Student: The target is a cyclic nucleotide-binding domain-containing protein from Sphingobacterium: MEKFRSQVVKLLQCEASSNALLSMTKVQHFDKNKIYCRDRDRCQQWCYVLDGLVGALYYYENHPPYMHWMTLPGQSFTGTKHEYSDSSHDLDIYILKDTRLAVIHLAELRRLMEIHAPIMRLINILRQRRSTIGDLKLRVMSHPPTERYRETLKHLPAIPATLNNKQLAQYLNIDPKTLYRSRRQELGR

The starting minibinder has 66 residues: SEEEQDDRDFALFEGEDAFRDGDLTAEEAADYAADRGVDEDVAEALKDYLENGTYESIFDFIADNR

Computed backbone of the complex, before any changes:
């Protein structure tokens, strides 16, 4: 909690807004491999990753699961489509490592955003950072499977630094053997 | 053949990944690789690598143990 409090105070630069957000926020611990939220569930929560790793998986017939997005420490996600929506994701949200989340109910977050301009500004910044990552992933995914690992190293280096090989293959929607060959090629082996 | 060596190298890669993820012990990762055509002495070296960190990466291990 103290580390999260320090981050909130730094980001908001307003003690009143920081205290308001912190008073409505709970820190929760989740074990690796736990399902945080199934598709179609109405998980009305905004979450900030304090440490660990969260991923959202899409399942489709006759294909390994696809990891549509992941959330690193310092980033946020919702159990809904976005912070202003009550609609569920069409994704299963998984805990990929032992994870601590700062959690607030979306109705409370929306209320705080209307009252506290610094909170609104923080949420907008976090959403824009999420959007930027999504745009870069679209660029990576526009490449043939054999090029995606190199493009990820170029545009999204935190991703291959964080995911294991199985997860990275799921994230890039490539065969694990293709990922192995691509990694070997980048090392000159 | 080159394809057969590539398959063996991939088995070593998969074994390490499963070990790091906590799905296999080092011995089970060596068994996994051996079941997929990796020579017994290379599989034992894989176990040693996983347990004792004898290389900086699986790619360095594979390069030395082909």
């Amino acid at each position: 909690m103290e580390k999260f409090r320090s981050q909130v105070v730094k980001l908001l630069q307003c003690e009143a807004s920081s205290n308001a957000l912190l008073s409505m926020t709970k820190v929760q611990h989740f074990d690796k491999n736990k399902i945080y939220c199934r598709d179609r569930d109405r998980c009305q929560q905004w979450c900030y990753v304090l440490d660990g790793l969260v991923g959202a998986l899409y399942y489709y017939e006759n294909h390994p699961p696809y990891m549509h997005w992941m959330t690193l420490p310092g980033q946020s996600f919702t159990g809904t489509k976005h912070e202003y929506s009550d609609s569920s994701h069409d994704l299963d949200i998984y805990i990929l490592k032992d994870t601590r989340l700062a959690v607030i109910h979306l109705a409370e977050l929306r209320r705080l955003m209307e009252i506290h301009a610094p909170i609104m500004r923080l949420i907008n910044i976090l959403r824009q950072r999420r959007s930027t990552i999504g745009d870069l992933k679209l660029r990576v995914m526009s490449h043939p499977p054999t090029e995606r690992y190199r493009e990820t190293l170029k545009h999204l280096p935190a991703i291959p630094a964080t995911l294991n090989n199985k997860q990275l293959a799921q994230y890039l929607n490539i065969d694990p053997k293709t990922l192995y060959r691509s990694r070997r090629q980048e090392l000159g082996r | 053949s080159e394809e057969e060596q590539d398959d063996r190298d991939f088995a070593l890669f998969e074994g390490e990944d499963a070990f790091r993820d906590g799905d296999l012990t080092a011995e089970e990762a060596a068994d996994y690789a051996a079941d997929r055509g990796v020579d017994e002495d290379v599989a034992e070296a894989l176990k040693d690598y996983l347990e004792n960190g004898t290389y900086e990466s699986i790619f360095d291990f594979i390069a030395d143990n082909r």

Where do they meet?

Tutor: At a mostly helical patch rich in lysine and arginine. Lys32 and all residues numbered above 160 are the target's; the others we discuss are the binder's. Binder helix 1 runs past Tyr180 and Pro176 toward Asn165, while helix 4 lies near Arg184 and Leu187. All structures and binding changes here come from computer predictions, not measurements.

Student: What does the first step, F59Q in helix 4, do?

Tutor: Computed binding goes down. Phe59 rests against Tyr180, Arg183, Arg184 and Leu187, whereas the glutamine variant cannot be placed reliably. A polar amide probably covers that ring and those carbon chains poorly. The starting design remains the parent, our best so far.

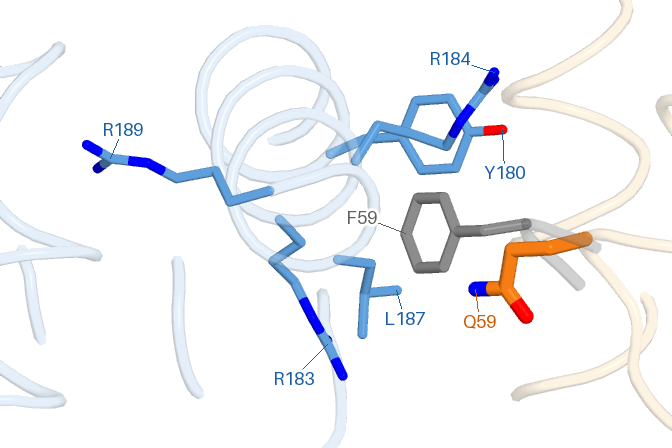
F59Q beside target Tyr180, Arg183, Arg184 and Leu187, with the old side chain gray, the new one orange and target residues blue. These views use one predicted model apiece and draw its polar contacts as dashes; a bond that most other predictions lack is treated as absent in the text.

Student: And D17N, in helix 1?

Tutor: The modelled interaction is about the same, so the parent stays. Asn17 keeps a hydrogen bond to Asn165 but loses aspartate's bonds to the backbone of Asn165 and Lys166. Meanwhile, Asp6 trades its Arg184 salt bridge for one with Lys177. The charge at position 17 seems dispensable.

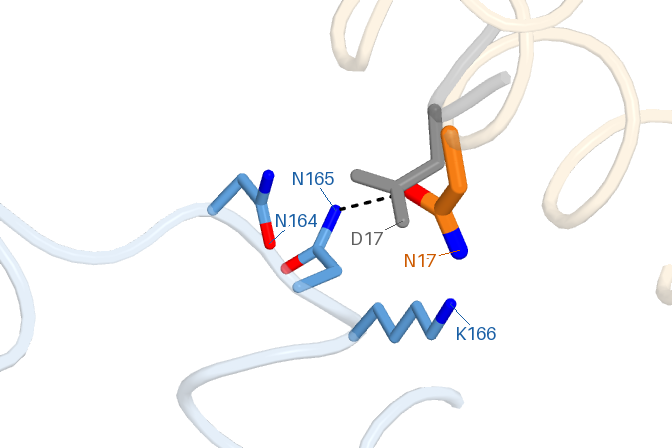
D17N near target Asn164, Asn165 and Lys166.

Student: What about F10E, in the same helix?

Tutor: It is disfavored by the calculation. Phe10 lies against Pro176, Lys177 and Tyr180; with glutamate, the binding arrangement becomes uncertain. Despite the nearby lysine, this spot appears to prefer a nonpolar side chain.

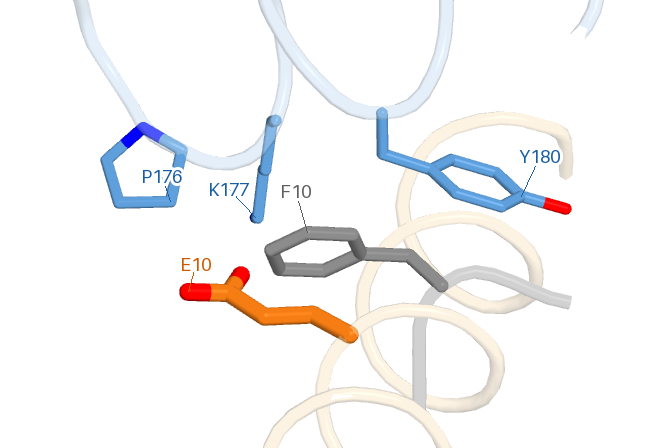
F10E with target Pro176, Lys177 and Tyr180.

Student: How does D6E fare, a turn earlier?

Tutor: Computed binding goes up, making this the parent. Asp6 forms salt bridges with Arg181 and Arg184, while Glu6 pairs only with Arg181. The longer acid may reach it more comfortably, but the contacts alone don't explain the gain.

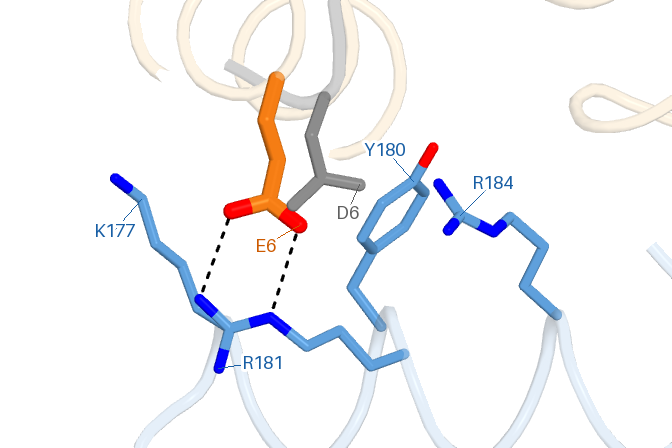
D6E among target Lys177, Tyr180, Arg181 and Arg184.

Student: What happens with D17G/D21N/D60E?

Tutor: This variant is expected to be a weaker binder and is dropped. In the parent, Asp17 hydrogen-bonds to Asn165 and Lys166, Asp21 engages Lys32 and Asn164, and Asp60 pairs with Arg189. The new contacts are uncertain. Glycine may loosen helix 1, and asparagine cannot form a salt bridge, but no single swap can be blamed.

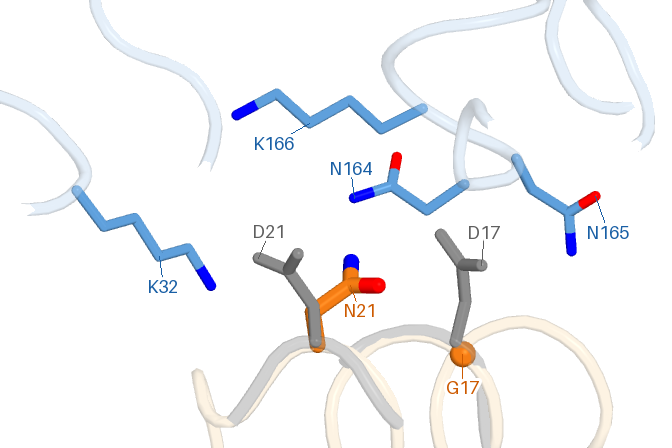
D17G and D21N near target Lys32, Asn164, Asn165 and Lys166.

Student: Back at position 10, what does F10V give?

Tutor: The modelled interaction gets weaker. Valine still touches Lys177 and Tyr180 but no longer reaches Pro176. Asp9 gains a hydrogen bond and packing with Tyr180, apparently too little to compensate.

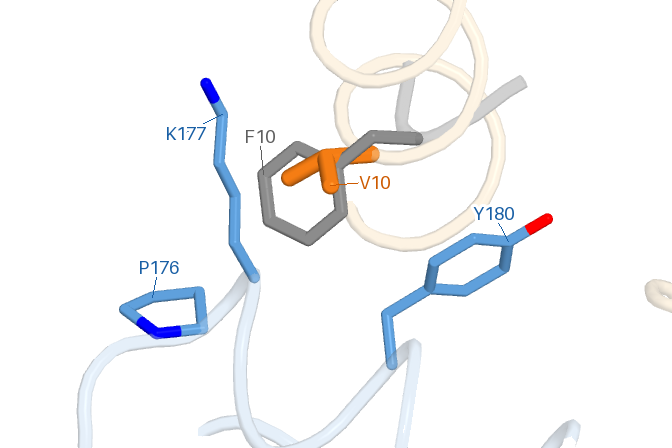
F10V beside target Pro176, Lys177 and Tyr180.

Student: And F10I?

Tutor: That is also computed to be unfavorable. As with valine, Pro176 is lost while Asp9 engages Tyr180. In this parent, being nonpolar seems insufficient without the ring's reach.

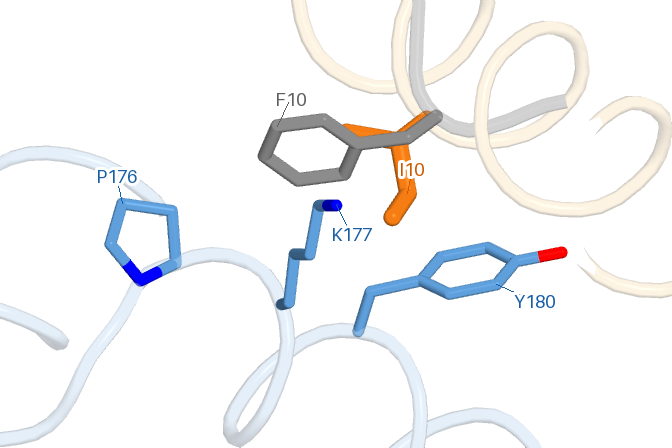
F10I beside target Pro176, Lys177 and Tyr180.

Student: How about F10R?

Tutor: Computed binding falls sharply, and no dependable arrangement emerges. Arginine replaces the ring with a positive charge near Lys177, so repulsion plausibly adds to lost packing. The parent keeps Phe10.

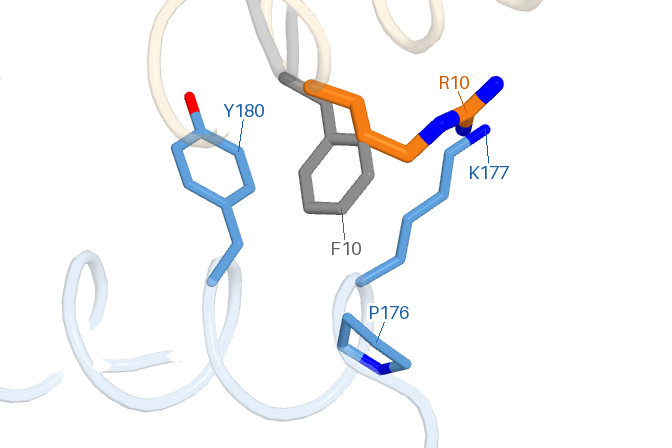
F10R laid onto the parent's pose, with target Pro176, Lys177 and Tyr180.

Student: What does E6T do?

Tutor: It is strongly disfavored by the calculation, so Glu6 stays. Threonine cannot reproduce the Arg181 salt bridge, and the binder's placement becomes unclear. Both acids make that bridge, suggesting that charge matters here; threonine also suits helices less well than glutamate.

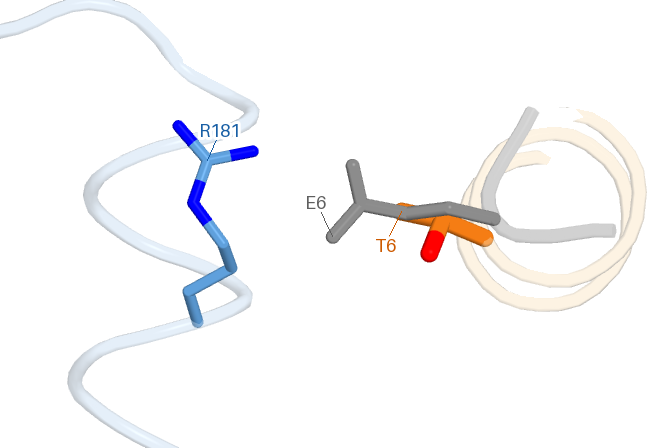
E6T near target Arg181.

Student: What comes of D17S?

Tutor: The modelled interaction gets stronger, and serine joins the parent. It keeps a hydrogen bond to Asn165, giving up aspartate's backbone bonds and its packing against Asn164 and Asn165. Those losses don't explain a gain, though a small neutral group may be easier to bury here.

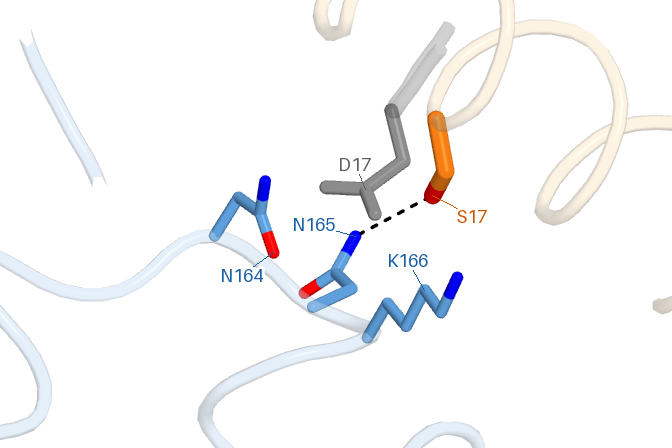
D17S with target Asn164, Asn165 and Lys166.

Student: And D9E, also in helix 1?

Tutor: The swap is computed to be favorable and is kept. Asp9 only grazes Tyr180, whereas Glu9 lies against it, hydrogen-bonds to it and forms a salt bridge with Arg184. The extra methylene probably supplies the reach. Glu6 also settles against Arg181, and Ile62 against Tyr180.

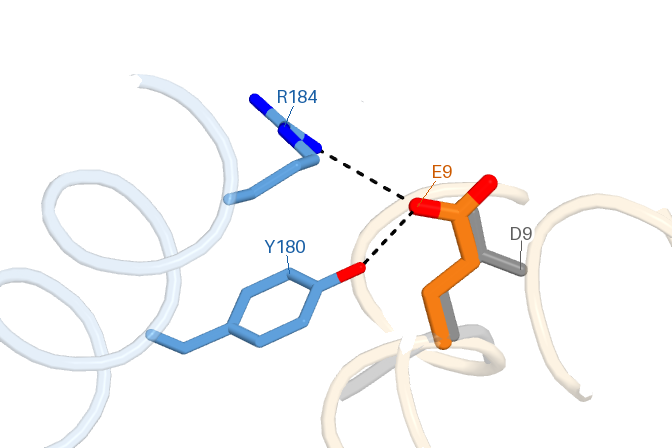
D9E beside target Tyr180 and Arg184.

Student: What about D21S, toward that helix's end?

Tutor: Computed binding goes down, leaving the parent unchanged. Asp21 has a backbone hydrogen bond with Lys32 and also bonds to Asn164; Ser21 instead leans on Lys166. Asp23 gains a salt bridge with Lys166, but Ser17 loses its bond to Asn165. The rearranged polar network appears to fit less well.

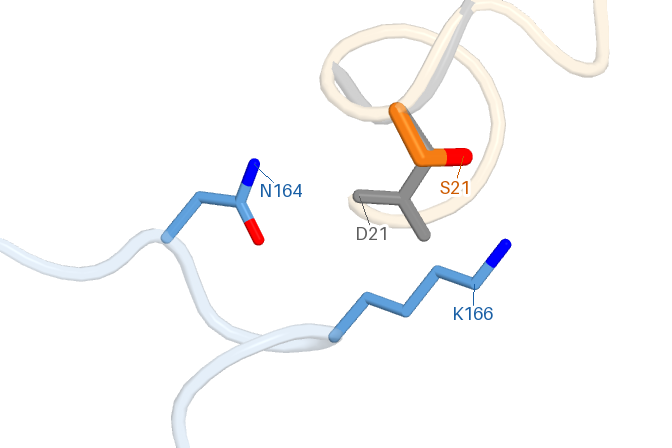
D21S with the old binder laid onto the new pose, near target Asn164 and Lys166.

Student: How does the combination F10V/E14M/D21S turn out?

Tutor: It is expected to be a stronger binder, and all three swaps carry forward. Glu14 hardly reaches Pro176, while Met14 nestles against Asn165, Lys166 and Pro176. Val10 now retains all of phenylalanine's partners, and Ser21 keeps Asn164, though not Lys32. Phe13 adds packing with Leu179 and Arg183 and a backbone hydrogen bond with Asn165, while the Ser17–Asn165 and Asp60–Arg189 links are lost.

Methionine may fill space that lets the helix sit differently, but it is never tested alone, so the credit belongs to the combination. Swaps disfavored singly can be part of a favored set.

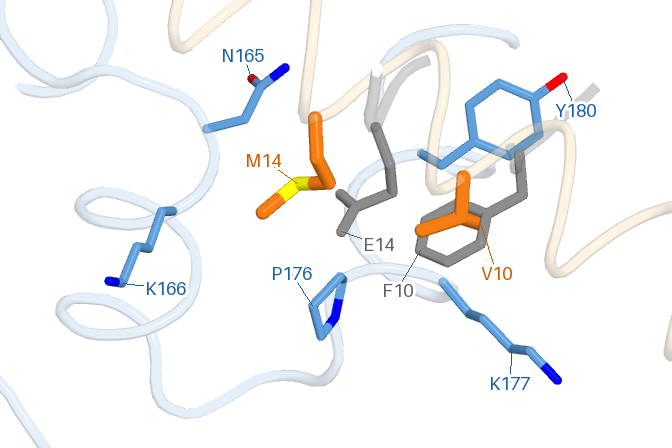
F10V and E14M among target Asn165, Lys166, Pro176, Lys177 and Tyr180.

Student: What does R8K change?

Tutor: Computed binding holds about level, and Arg8 stays. Neither side chain makes lasting contact with the target from this helix 1 position, and both are positive, which probably explains the indifference.

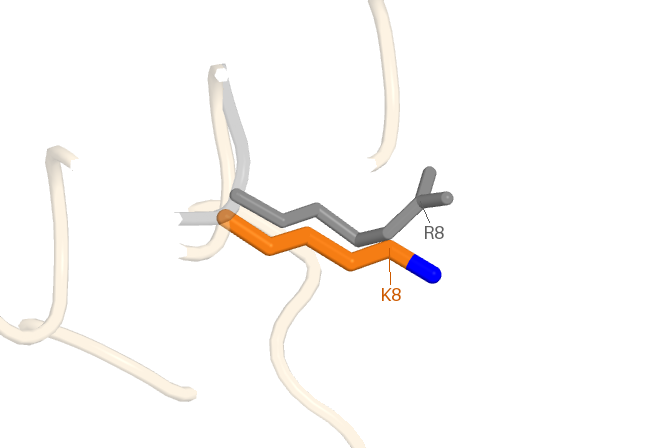
R8K, with no target residue close enough to draw.

Student: And A63D, in helix 4?

Tutor: It is favored by the calculation and kept. Alanine has no consistent partner, but Asp63 forms salt bridges with Arg184 and Arg189. Asp60 regains Arg189, which Phe59 now touches too, while Glu9 loses Arg184. An added acid seems to suit this arginine cluster.

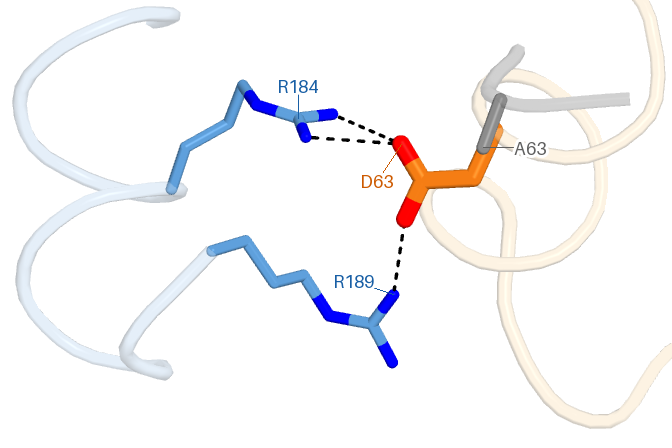
A63D beside target Arg184 and Arg189.

Student: Which design comes out best overall?

Tutor: The one carrying D6E/D9E/F10V/E14M/D17S/D21S/A63D. Its interface is confidently predicted, and it is expected to be a far stronger binder than the start. Its sequence is: SEEEQEDREVALFMGESAFRSGDLTAEEAADYAADRGVDEDVAEALKDYLENGTYESIFDFIDDNR

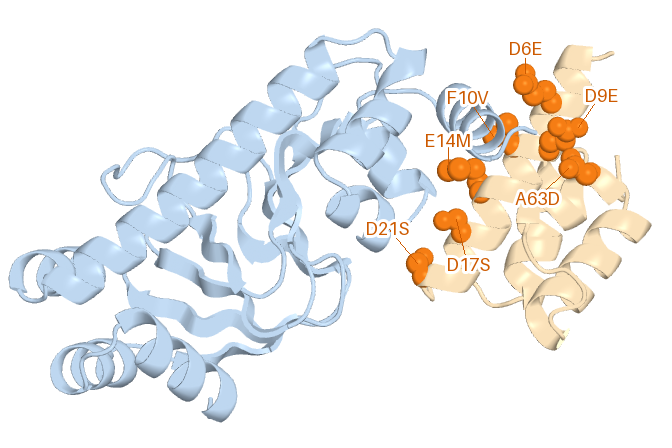
The final complex, target pale blue and binder pale orange, with side chains that differ from the start as orange spheres.

Student: So what does this target want from a binder?

Tutor: The predictions favor a nonpolar center bordered by acids. Val10, Phe13, Met14 and Phe59 cover the surface around target Pro176, Leu179, Tyr180 and Leu187. Glutamate is preferred over aspartate at positions 6 and 9, facing Arg181 and Tyr180. Glu3 and Asp7 pair with Lys177, Asp60 with Arg189, and Asp63 with both Arg184 and Arg189. Near Asn164 and Asn165, small hydrogen-bonding side chains fit at 17 and 21.

The predictions argue against charge at 10, threonine in place of the acid at 6, and glutamine in place of the ring at 59. They also discourage shrinking 10 or 21 in isolation: Val10 and Ser21 are favored only as a set with Met14.